The target is the UPF0102 protein AUJ75_00575, a bacterial protein of which this sequence may be one domain. The binder is a nanobody, a single antibody domain that reaches its target mainly through three loops, CDR1, CDR2 and CDR3. Residues are numbered sequentially along each chain shown. Both the structures and the outcomes below are computed from modelled interfaces; nothing here is measured.

Target sequence: MHNTGKGRFGEAVAVRFLKKRGYSILNKNYRCRFGEMDIIAREGATLCFIEVKFRYDTRYGLPEESITPKKIFRLYKIADYYLSYNGLADISCRFDVVSIMKNEKGLLDIKVIKEAF

Starting binder sequence: QVQLQESGGGLVQAGGSLRLTCALSERLSDSWTMGWFRQPPGKEREFVASLVLRFGYIHYTDSVKGRFTISRDNAENTLYLQMNSLKTEDTAVYYCAAARGAGALEPEDVDYWGQGTQVTVSS

Here is the predicted structure of the unmutated complex.
Amino acid sequence: MHNTGKGRFGEAVAVRFLKKRGYSILNKNYRCRFGEMDIIAREGATLCFIEVKFRYDTRYGLPEESITPKKIFRLYKIADYYLSYNGLADISCRFDVVSIMKNEKGLLDIKVIKEAF
Amino acid sequence: QVQLQESGGGLVQAGGSLRLTCALSERLSDSWTMGWFRQPPGKEREFVASLVLRFGYIHYTDSVKGRFTISRDNAENTLYLQMNSLKTEDTAVYYCAAARGAGALEPEDVDYWGQGTQVTVSS
């Protein structure tokens, strides 16, 4: 509950980028008793649960940091709760990552990694 | 009440393969997680693999990654564990497990256990 300022910028960047890529945003910072989901959106018929990751580029450009299994299970609990609460059975679901990398020059490189987990 | 029955265990040489089968007495809805645990001699039951039915997410313990494959057959109401490149440290009683909900498969949260099947890997 204490991340109200954290990711505010990254989330706003991700939402703008996703909209340009044809996503329809349904929720931002969805919260339930199991935790928080950064973005819930629809891409066509697919319901997408989206984690936003913000990192700084290094000289080599580090690989995308993996989400730990513990966090993945928590995100799945949140998604399962969302689907049950909204009565959404048999819907196509996907878990995506929006990776935002700020390089040493201050420029943003934004990627959507579909089915990241 | 759901009943789980394992089969396919036995004695196998190191480097060999076995396929464990878990037959379920009834079909489970997508709101379940299924998996495999094992109990090596003299040790506590430990996690091996899980499958979150709703999302198809599969998780393996590190020591079996690349060697074991969990899968299911909805039509046959069956969970499988394909075990390749077996090592002596894989020797254990293997248990099928099912827990309600999506999430990590923890022993204390398991709703149904199978009776277990012995896997013995000889050198």
């Amino acid at each position: 509950m204490h991340n109200t300022g954290k990711g505010r910028f990254g989330e706003a960047v991700a939402v703008r980028f996703l909209k340009k890529r044809g996503y329809s945003i349904l929720n931002k910072n969805y919260r339930c008793r199991f935790g928080e989901m950064d973005i819930i959106a629809r891409e066509g018929a697919t319901l997408c649960f989206i984690e936003v990751k913000f990192r700084y580029d290094t000289r080599y450009g580090l690989p995308e940091e993996s989400i730990t299994p513990k966090k993945i299970f928590r995100l799945y609990k949140i998604a399962d709760y969302y689907l049950s609460y909204n009565g959404l059975a048999d819907i196509s679901c996907r878990f995506d990552v929006v990776s935002i990398m700020k390089n040493e020059k201050g420029l943003l490189d934004i990627k959507v990694i579909k089915e990241a987990f | 009440q759901v009943q789980l029955q394992e089969s396919g265990g036995g004695l196998v040489q190191a480097g060999g393969s076995l396929r464990l089968t878990c037959a379920l007495s009834e079909r489970l809805s997508d709101s379940w997680t299924m998996g495999w645990f094992r109990q090596p001699p003299g040790k506590e039951r430990e996690f091996v693999a899980s499958l979150v039915l709703r999302f198809g997410y599969i998780h393996y313990t590190d020591s079996v990654k690349g060697r074991f494959t969990i899968s299911r057959d909805n039509a046959e109401n069956t969970l499988y564990l394909q075990m390749n490149s077996l090592k002596t440290e894989d020797t254990a009683v293997y248990y099928c497990a099912a827990a309600r909900g999506a999430g990590a498969l923890e022993p204390e949260d398991v709703d149904y256990w199978g009776q277990g099947t012995q896997v013995t890997v000889s050198s």

The starting design sits mostly on one target helix and the strand beside it, and CDR2 does most of the work. Binder F55 reaches into a largely greasy patch of target residues Y76, A79, L83, C93 and F95, and also touches D80. Next to it, binder R54 forms a salt bridge with target D80. Binder V52, Y57 and H59 lie against target F73, with Y57 also meeting I72 and Y76, and H59 meeting P69. From CDR3, binder A102 rests on Y76 and D80, and A104 on F73. In CDR1, binder D30 lies close to target D90, which carries the same negative charge. This design is the first parent.

## Round 1

The mutations are H59G/A102N/G103F, one in CDR2 and two in CDR3. Together they are predicted to make the binder bind much more weakly, so the parent stays. In the parent, H59 covers target P69 and F73, A102 meets Y76 and D80, and G103 only grazes F73 and K77. The model finds no reliable placement for the triple mutant. One likely factor is that glycine has no side chain to replace the histidine's contacts, but the three changes can't be separated.

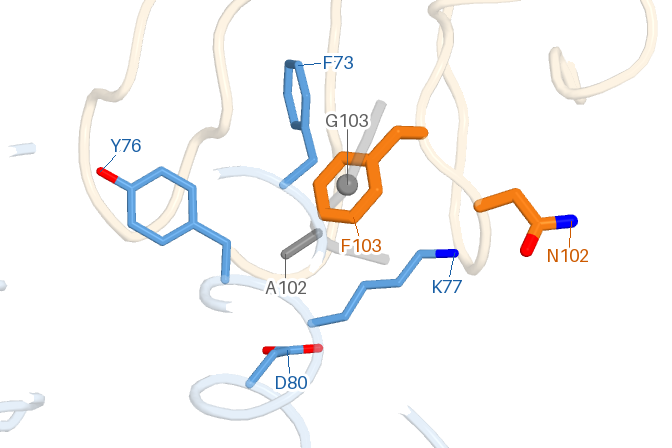
Close-up of A102N and G103F laid onto the earlier pose, with the old side chains gray, the new ones orange and target residues F73, Y76, K77 and D80 blue. The close-ups each come from a single predicted structure, whose polar contacts are dashed; only those that persist from model to model count as bonds in the text.

## Round 2

D30S/V52T/A104G touches all three loops. This set is expected to reduce affinity greatly, and the parent is unchanged. D30S removes the like charge near target D90, which on its own might seem helpful. The other two mutations alter contacts with target F73: threonine is more polar than valine, and glycine lacks alanine's methyl group. A weaker greasy contact with F73 may be part of the loss, though no dependable pose exists to confirm it.

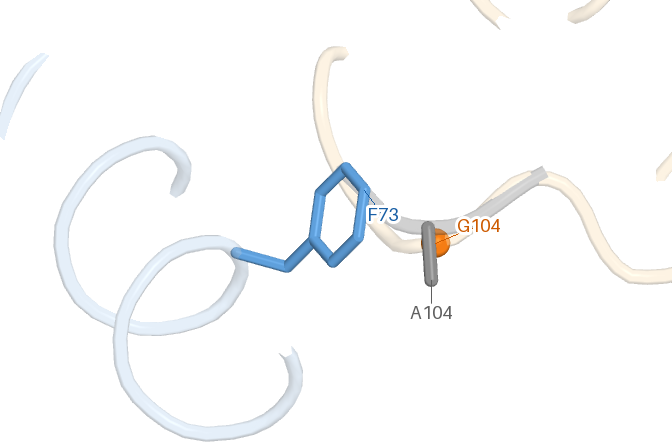
Close-up of A104G laid onto the earlier pose, with target residue F73.

## Round 3

Next come M34L in CDR1, I58T in CDR2 and E108D in CDR3. The combination is predicted to bind much more weakly, and the parent stands. None of the three original residues has a steady contact with the target, and the mutant's pose can't be trusted. The contacts therefore don't explain the drop, and it can't be assigned to any one mutation.

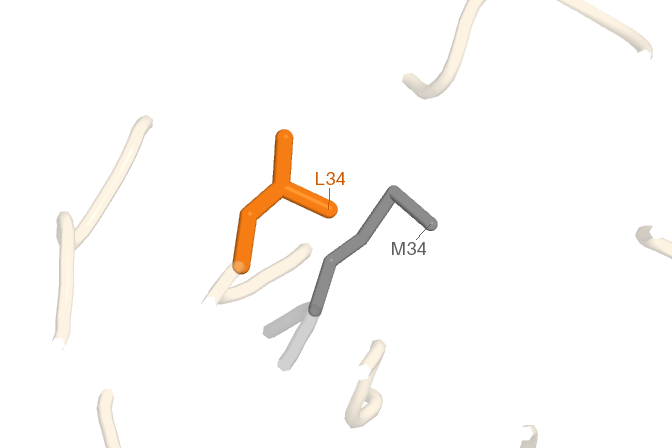
Close-up of M34L, with no target residue close enough to be drawn.

## Round 4

All three mutations are in CDR2: S50A/R54K/F55L. A large loss of affinity is expected, and the parent is kept. Lysine keeps the positive charge that R54 offers target D80, and leucine keeps F55 greasy but gives up its aromatic ring. That ring meets Y76, A79, D80, L83, C93 and F95 in the parent, so losing it may matter. The binding mode is unresolved, and the round doesn't isolate a cause.

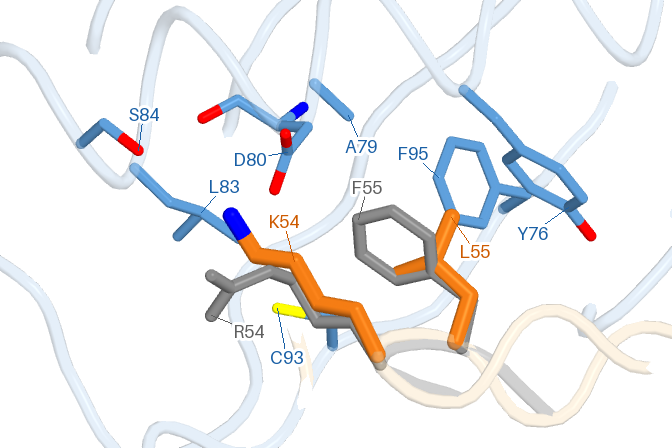
Close-up of F55L and R54K laid onto the earlier pose, with target residues Y76, A79, D80, L83, S84, C93 and F95.

## Round 5

S50L is a single mutation at the start of CDR2. It is predicted to bind more weakly than the parent, which remains in place. S50 has only a slight contact with target F73. Leucine is larger and greasier, which could suit a phenylalanine, yet the model doesn't settle on a pose that shows such a contact. Leucine's extra bulk may not fit this version of the interface.

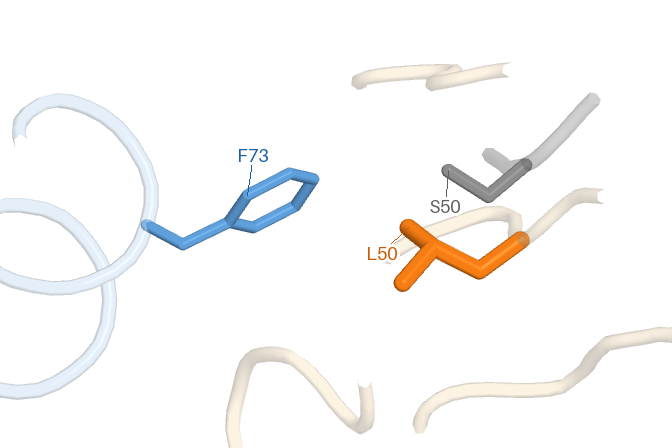
Close-up of S50L, with target residue F73.

## Round 6

W32Y in CDR1, G56R in CDR2 and A102S in CDR3 are made together. The result is predicted to bind more tightly, and all three mutations carry forward in a new parent. Neither Y32 nor R56 gains a steady target contact. The clearest change is at S102, whose side chain and backbone each hydrogen-bond to target D80. Binder V52 also gains contact with Y76, while F55 no longer touches D80. Serine's polar group plausibly suits the acidic D80, but the gain belongs to the set.

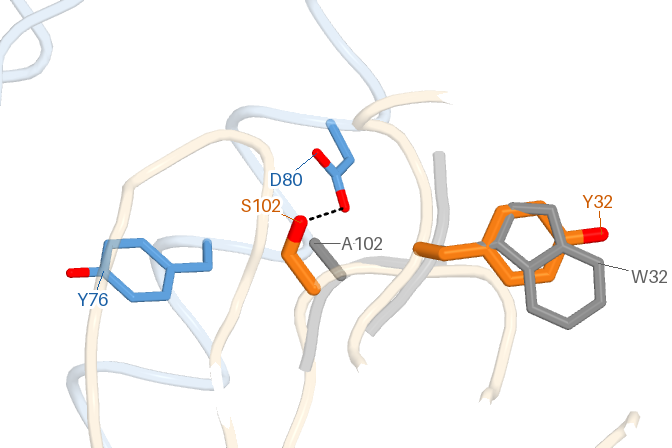
Close-up of A102S and W32Y, with target residues Y76 and D80.

## Round 7

S50L returns, now in the new parent and alongside two CDR3 mutations, A99K and G101A. This set is expected to enhance affinity, and it becomes the parent. L50 now lies firmly against target F73, a natural match of greasy side chains. K99 has no steady contact, and A101 stays at the edge of D80, much as G101 did. Elsewhere, R54 gains a hydrogen bond to the backbone of A89, F55 reaches F49, and R56 forms a salt bridge with E115. Which mutation brings these about is not separated here.

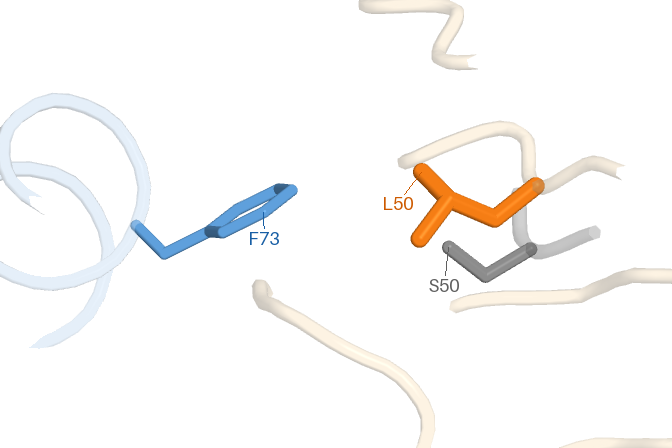
Close-up of S50L in this round's design, with target residue F73.

## Round 8

L50S reverses one of those mutations and leaves the rest alone. The reversal is predicted to bind much more weakly, so L50 stays in the parent. Serine is smaller and more polar, and probably can't replace leucine's greasy contact with target F73. No trustworthy pose emerges. Because this is a single change, it ties the loss to position 50 in this parent, whereas in the starting design leucine at the same position was unfavorable.

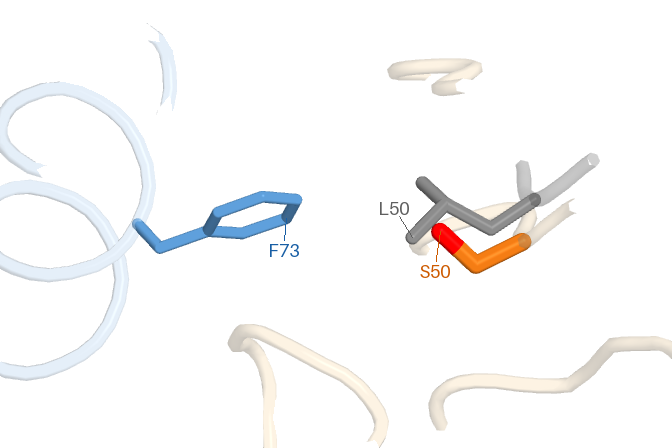
Close-up of L50S, with target residue F73.

## Round 9

I58P is a single mutation late in CDR2. It is predicted to bind more tightly than the parent, and P58 is carried forward. Neither isoleucine nor proline has a steady contact with the target, and neighboring Y57 even loses its contact with F117. The listed contacts don't account for the gain. Proline does restrict a backbone, so an effect on loop shape is possible, but the contacts can't show it.

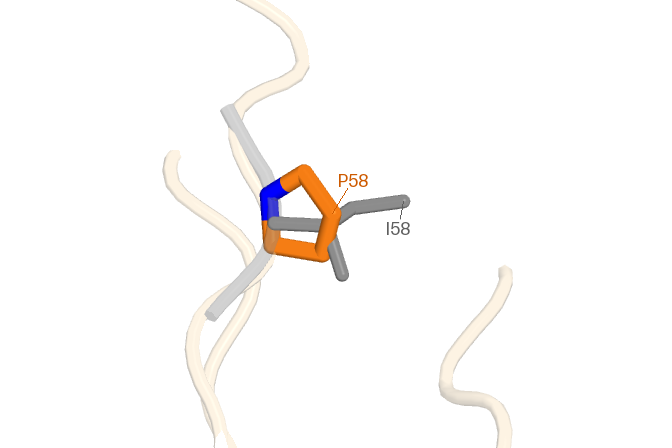
Close-up of I58P, with no target residue close enough to be drawn.

## Round 10

L50F/F55T/R56K changes three CDR2 positions at once. Affinity is expected to fall sharply, and the parent holds. F55 now meets target F49, Y76, A79, C93 and F95, and threonine is a small, partly polar stand-in for it. That mismatch may contribute. L50 also gives up its place on F73 to a bulkier ring, while R56 has no steady contact in this parent. The mutant's pose is too uncertain to divide the blame.

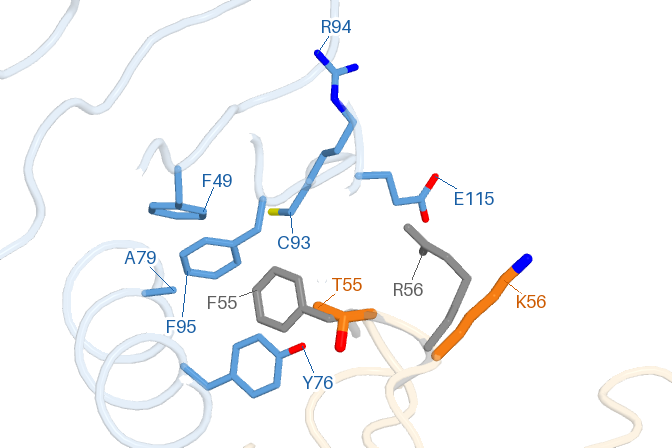
Close-up of F55T and R56K laid onto the earlier pose, with target residues F49, Y76, A79, C93, R94, F95 and E115.

## Round 11

R54Y and F55I in CDR2 are joined by S102N in CDR3. The trio is predicted to bind much more weakly, leaving the parent as it was. R54 has a salt bridge with target D80, a contact with L83 and a hydrogen bond to the backbone of A89. Tyrosine has no positive charge with which to keep that salt bridge, a likely part of the loss. F55 and S102 change too, so their shares remain unknown.

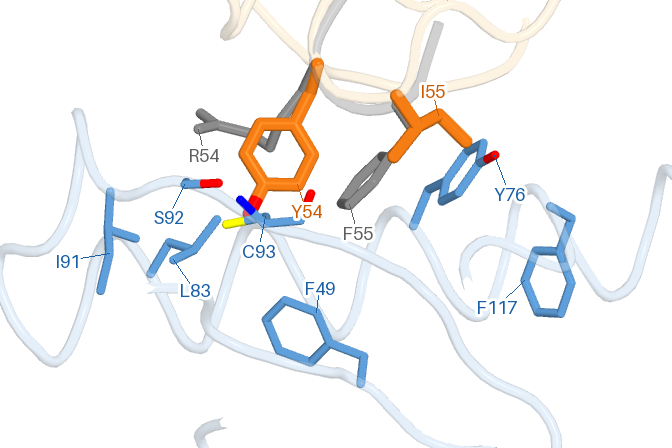
Close-up of F55I and R54Y laid onto the earlier pose, with target residues F49, Y76, L83, I91, S92, C93 and F117.

## Round 12

S102N now appears alone. Even by itself, it is expected to reduce affinity greatly, and S102 remains in the parent. The serine touches target Y76 and hydrogen-bonds to D80 through both side chain and backbone. Asparagine is also polar but larger, so size rather than polarity may be the problem. With no settled pose for the mutant, that is only an inference.

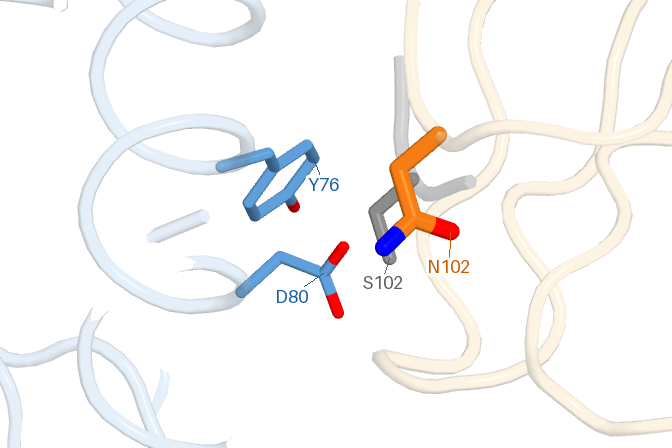
Close-up of S102N, with target residues Y76 and D80.

## Round 13

G103D puts an acidic side chain in CDR3. The mutant is predicted to bind much more weakly, and the parent keeps its glycine. Here a pose is available: D103 lies against target K77, an oppositely charged partner, where G103 had only a slight contact with F73. Meanwhile, F55 loses its contact with F49. That loss may contribute, but it seems small beside the size of the drop, which the contacts don't fully explain.

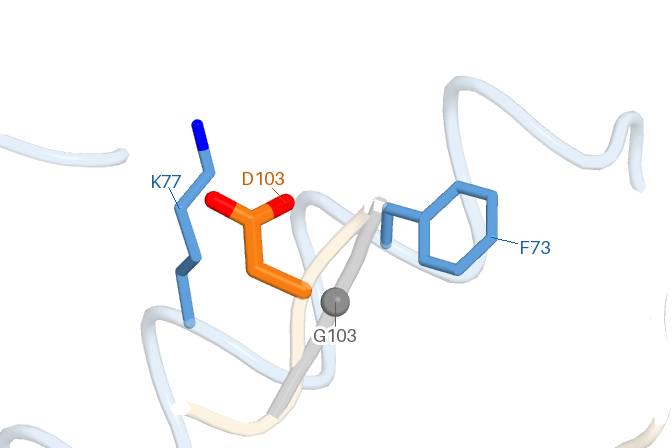
Close-up of G103D, with target residues F73 and K77.

## Round 14

R56G/S102A/A104P spans CDR2 and CDR3. A large drop in affinity is expected, and the parent is retained. Alanine can't make the side-chain hydrogen bond that S102 makes to target D80, which may be one cost. A104, which rests on F73, becomes the more rigid proline, and R56 loses its side chain altogether. The model offers no dependable pose, and the effects stay entangled.

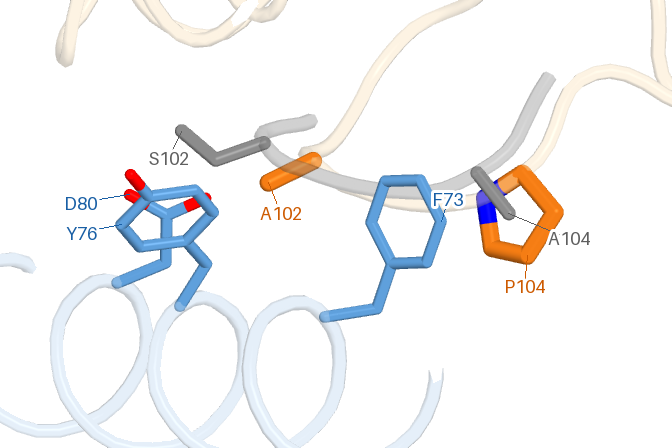
Close-up of S102A and A104P, with target residues F73, Y76 and D80.

## Round 15

R56S is tested on its own in CDR2. It is predicted to bind more weakly, though the drop is not among the largest, and R56 stays. Neither side chain has a steady contact in these poses. R56 did pair with target E115 in round 7, so a loose attraction between opposite charges may be lost with the neutral serine. The current contacts don't establish this.

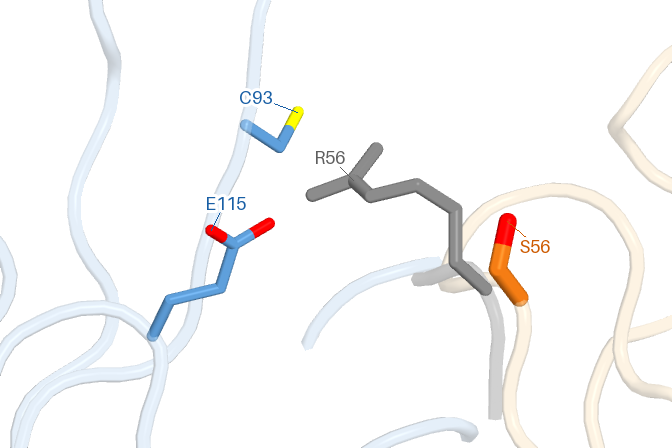
Close-up of R56S, with target residues C93 and E115.

## Round 16

L50F/F55V/S102R changes two CDR2 positions and one in CDR3. The combination is predicted to bind much more weakly, and the parent is unchanged. Valine is much smaller than phenylalanine and probably fills less of the patch formed by target F49, Y76, A79, C93 and F95. Arginine is also far bulkier than the serine beside Y76 and D80. No firm pose separates these effects from that of L50F.

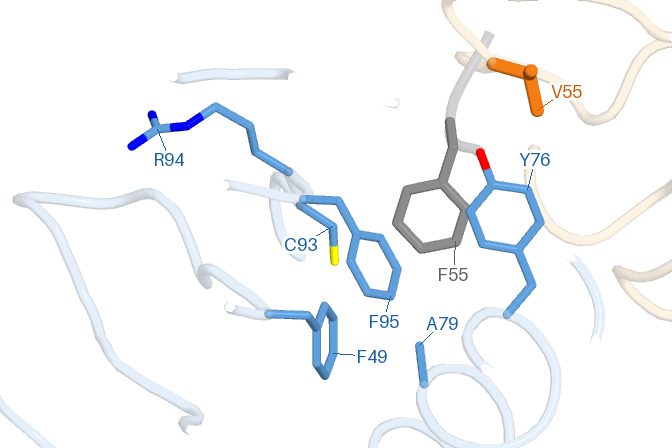
Close-up of F55V laid onto the earlier pose, with target residues F49, Y76, A79, C93, R94 and F95.

## The final design

The best design is the parent from round 9, carrying W32Y, S50L, G56R, I58P, A99K, G101A and S102 in place of A102. It is predicted to bind much more tightly than the starting design, with moderate confidence in its modelled interface.

Final binder sequence: QVQLQESGGGLVQAGGSLRLTCALSERLSDSYTMGWFRQPPGKEREFVALLVLRFRYPHYTDSVKGRFTISRDNAENTLYLQMNSLKTEDTAVYYCAAKRASGALEPEDVDYWGQGTQVTVSS

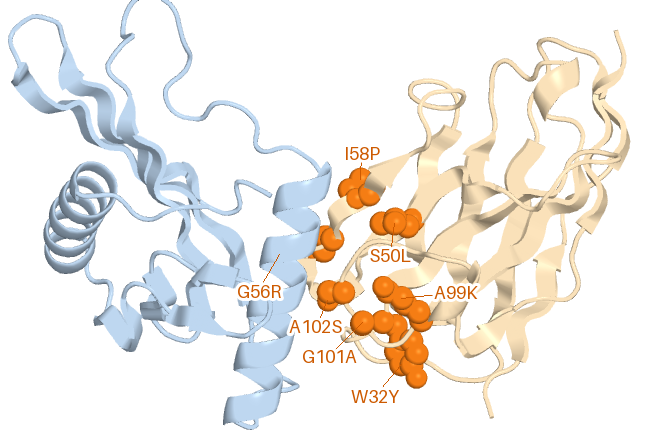
The whole final complex, with the target pale blue, the binder pale orange and the side chains that differ from the start shown as orange spheres.

## What this target wants from a binder

The predictions favor a greasy CDR2 surface against the target's helix and neighboring strand, anchored by polar contacts at D80. At binder position 55, phenylalanine fills the patch around F49, Y76, A79, C93 and F95. Leucine, threonine, isoleucine and valine all appear in failed sets, but never alone, so the preference for an aromatic ring is likely rather than isolated.

Position 54 seems to want arginine, which pairs with D80 and reaches the backbone of A89; lysine and tyrosine also failed only in company. At position 50, leucine suits F73 in the later parent, where returning to serine is costly, but it did not help the starting design. A good side chain can depend on its surroundings.

Position 102 favors a small polar serine near Y76 and D80. Asparagine is strongly unfavorable there even alone. Position 103 is best left as glycine, since aspartate is costly despite meeting K77. Binder V52, Y57, H59 and A104 complete the contact with F73 and its neighbors; keeping them is the cautious choice, although no round tests any of them alone.

Two lessons lie outside the steady contacts. Proline at 58 is favored, and arginine at 56 is preferred to serine, for reasons the contacts leave open. The predictions advise against shrinking the greasy contacts, adding bulk at 102, or judging a mutation by one new contact alone.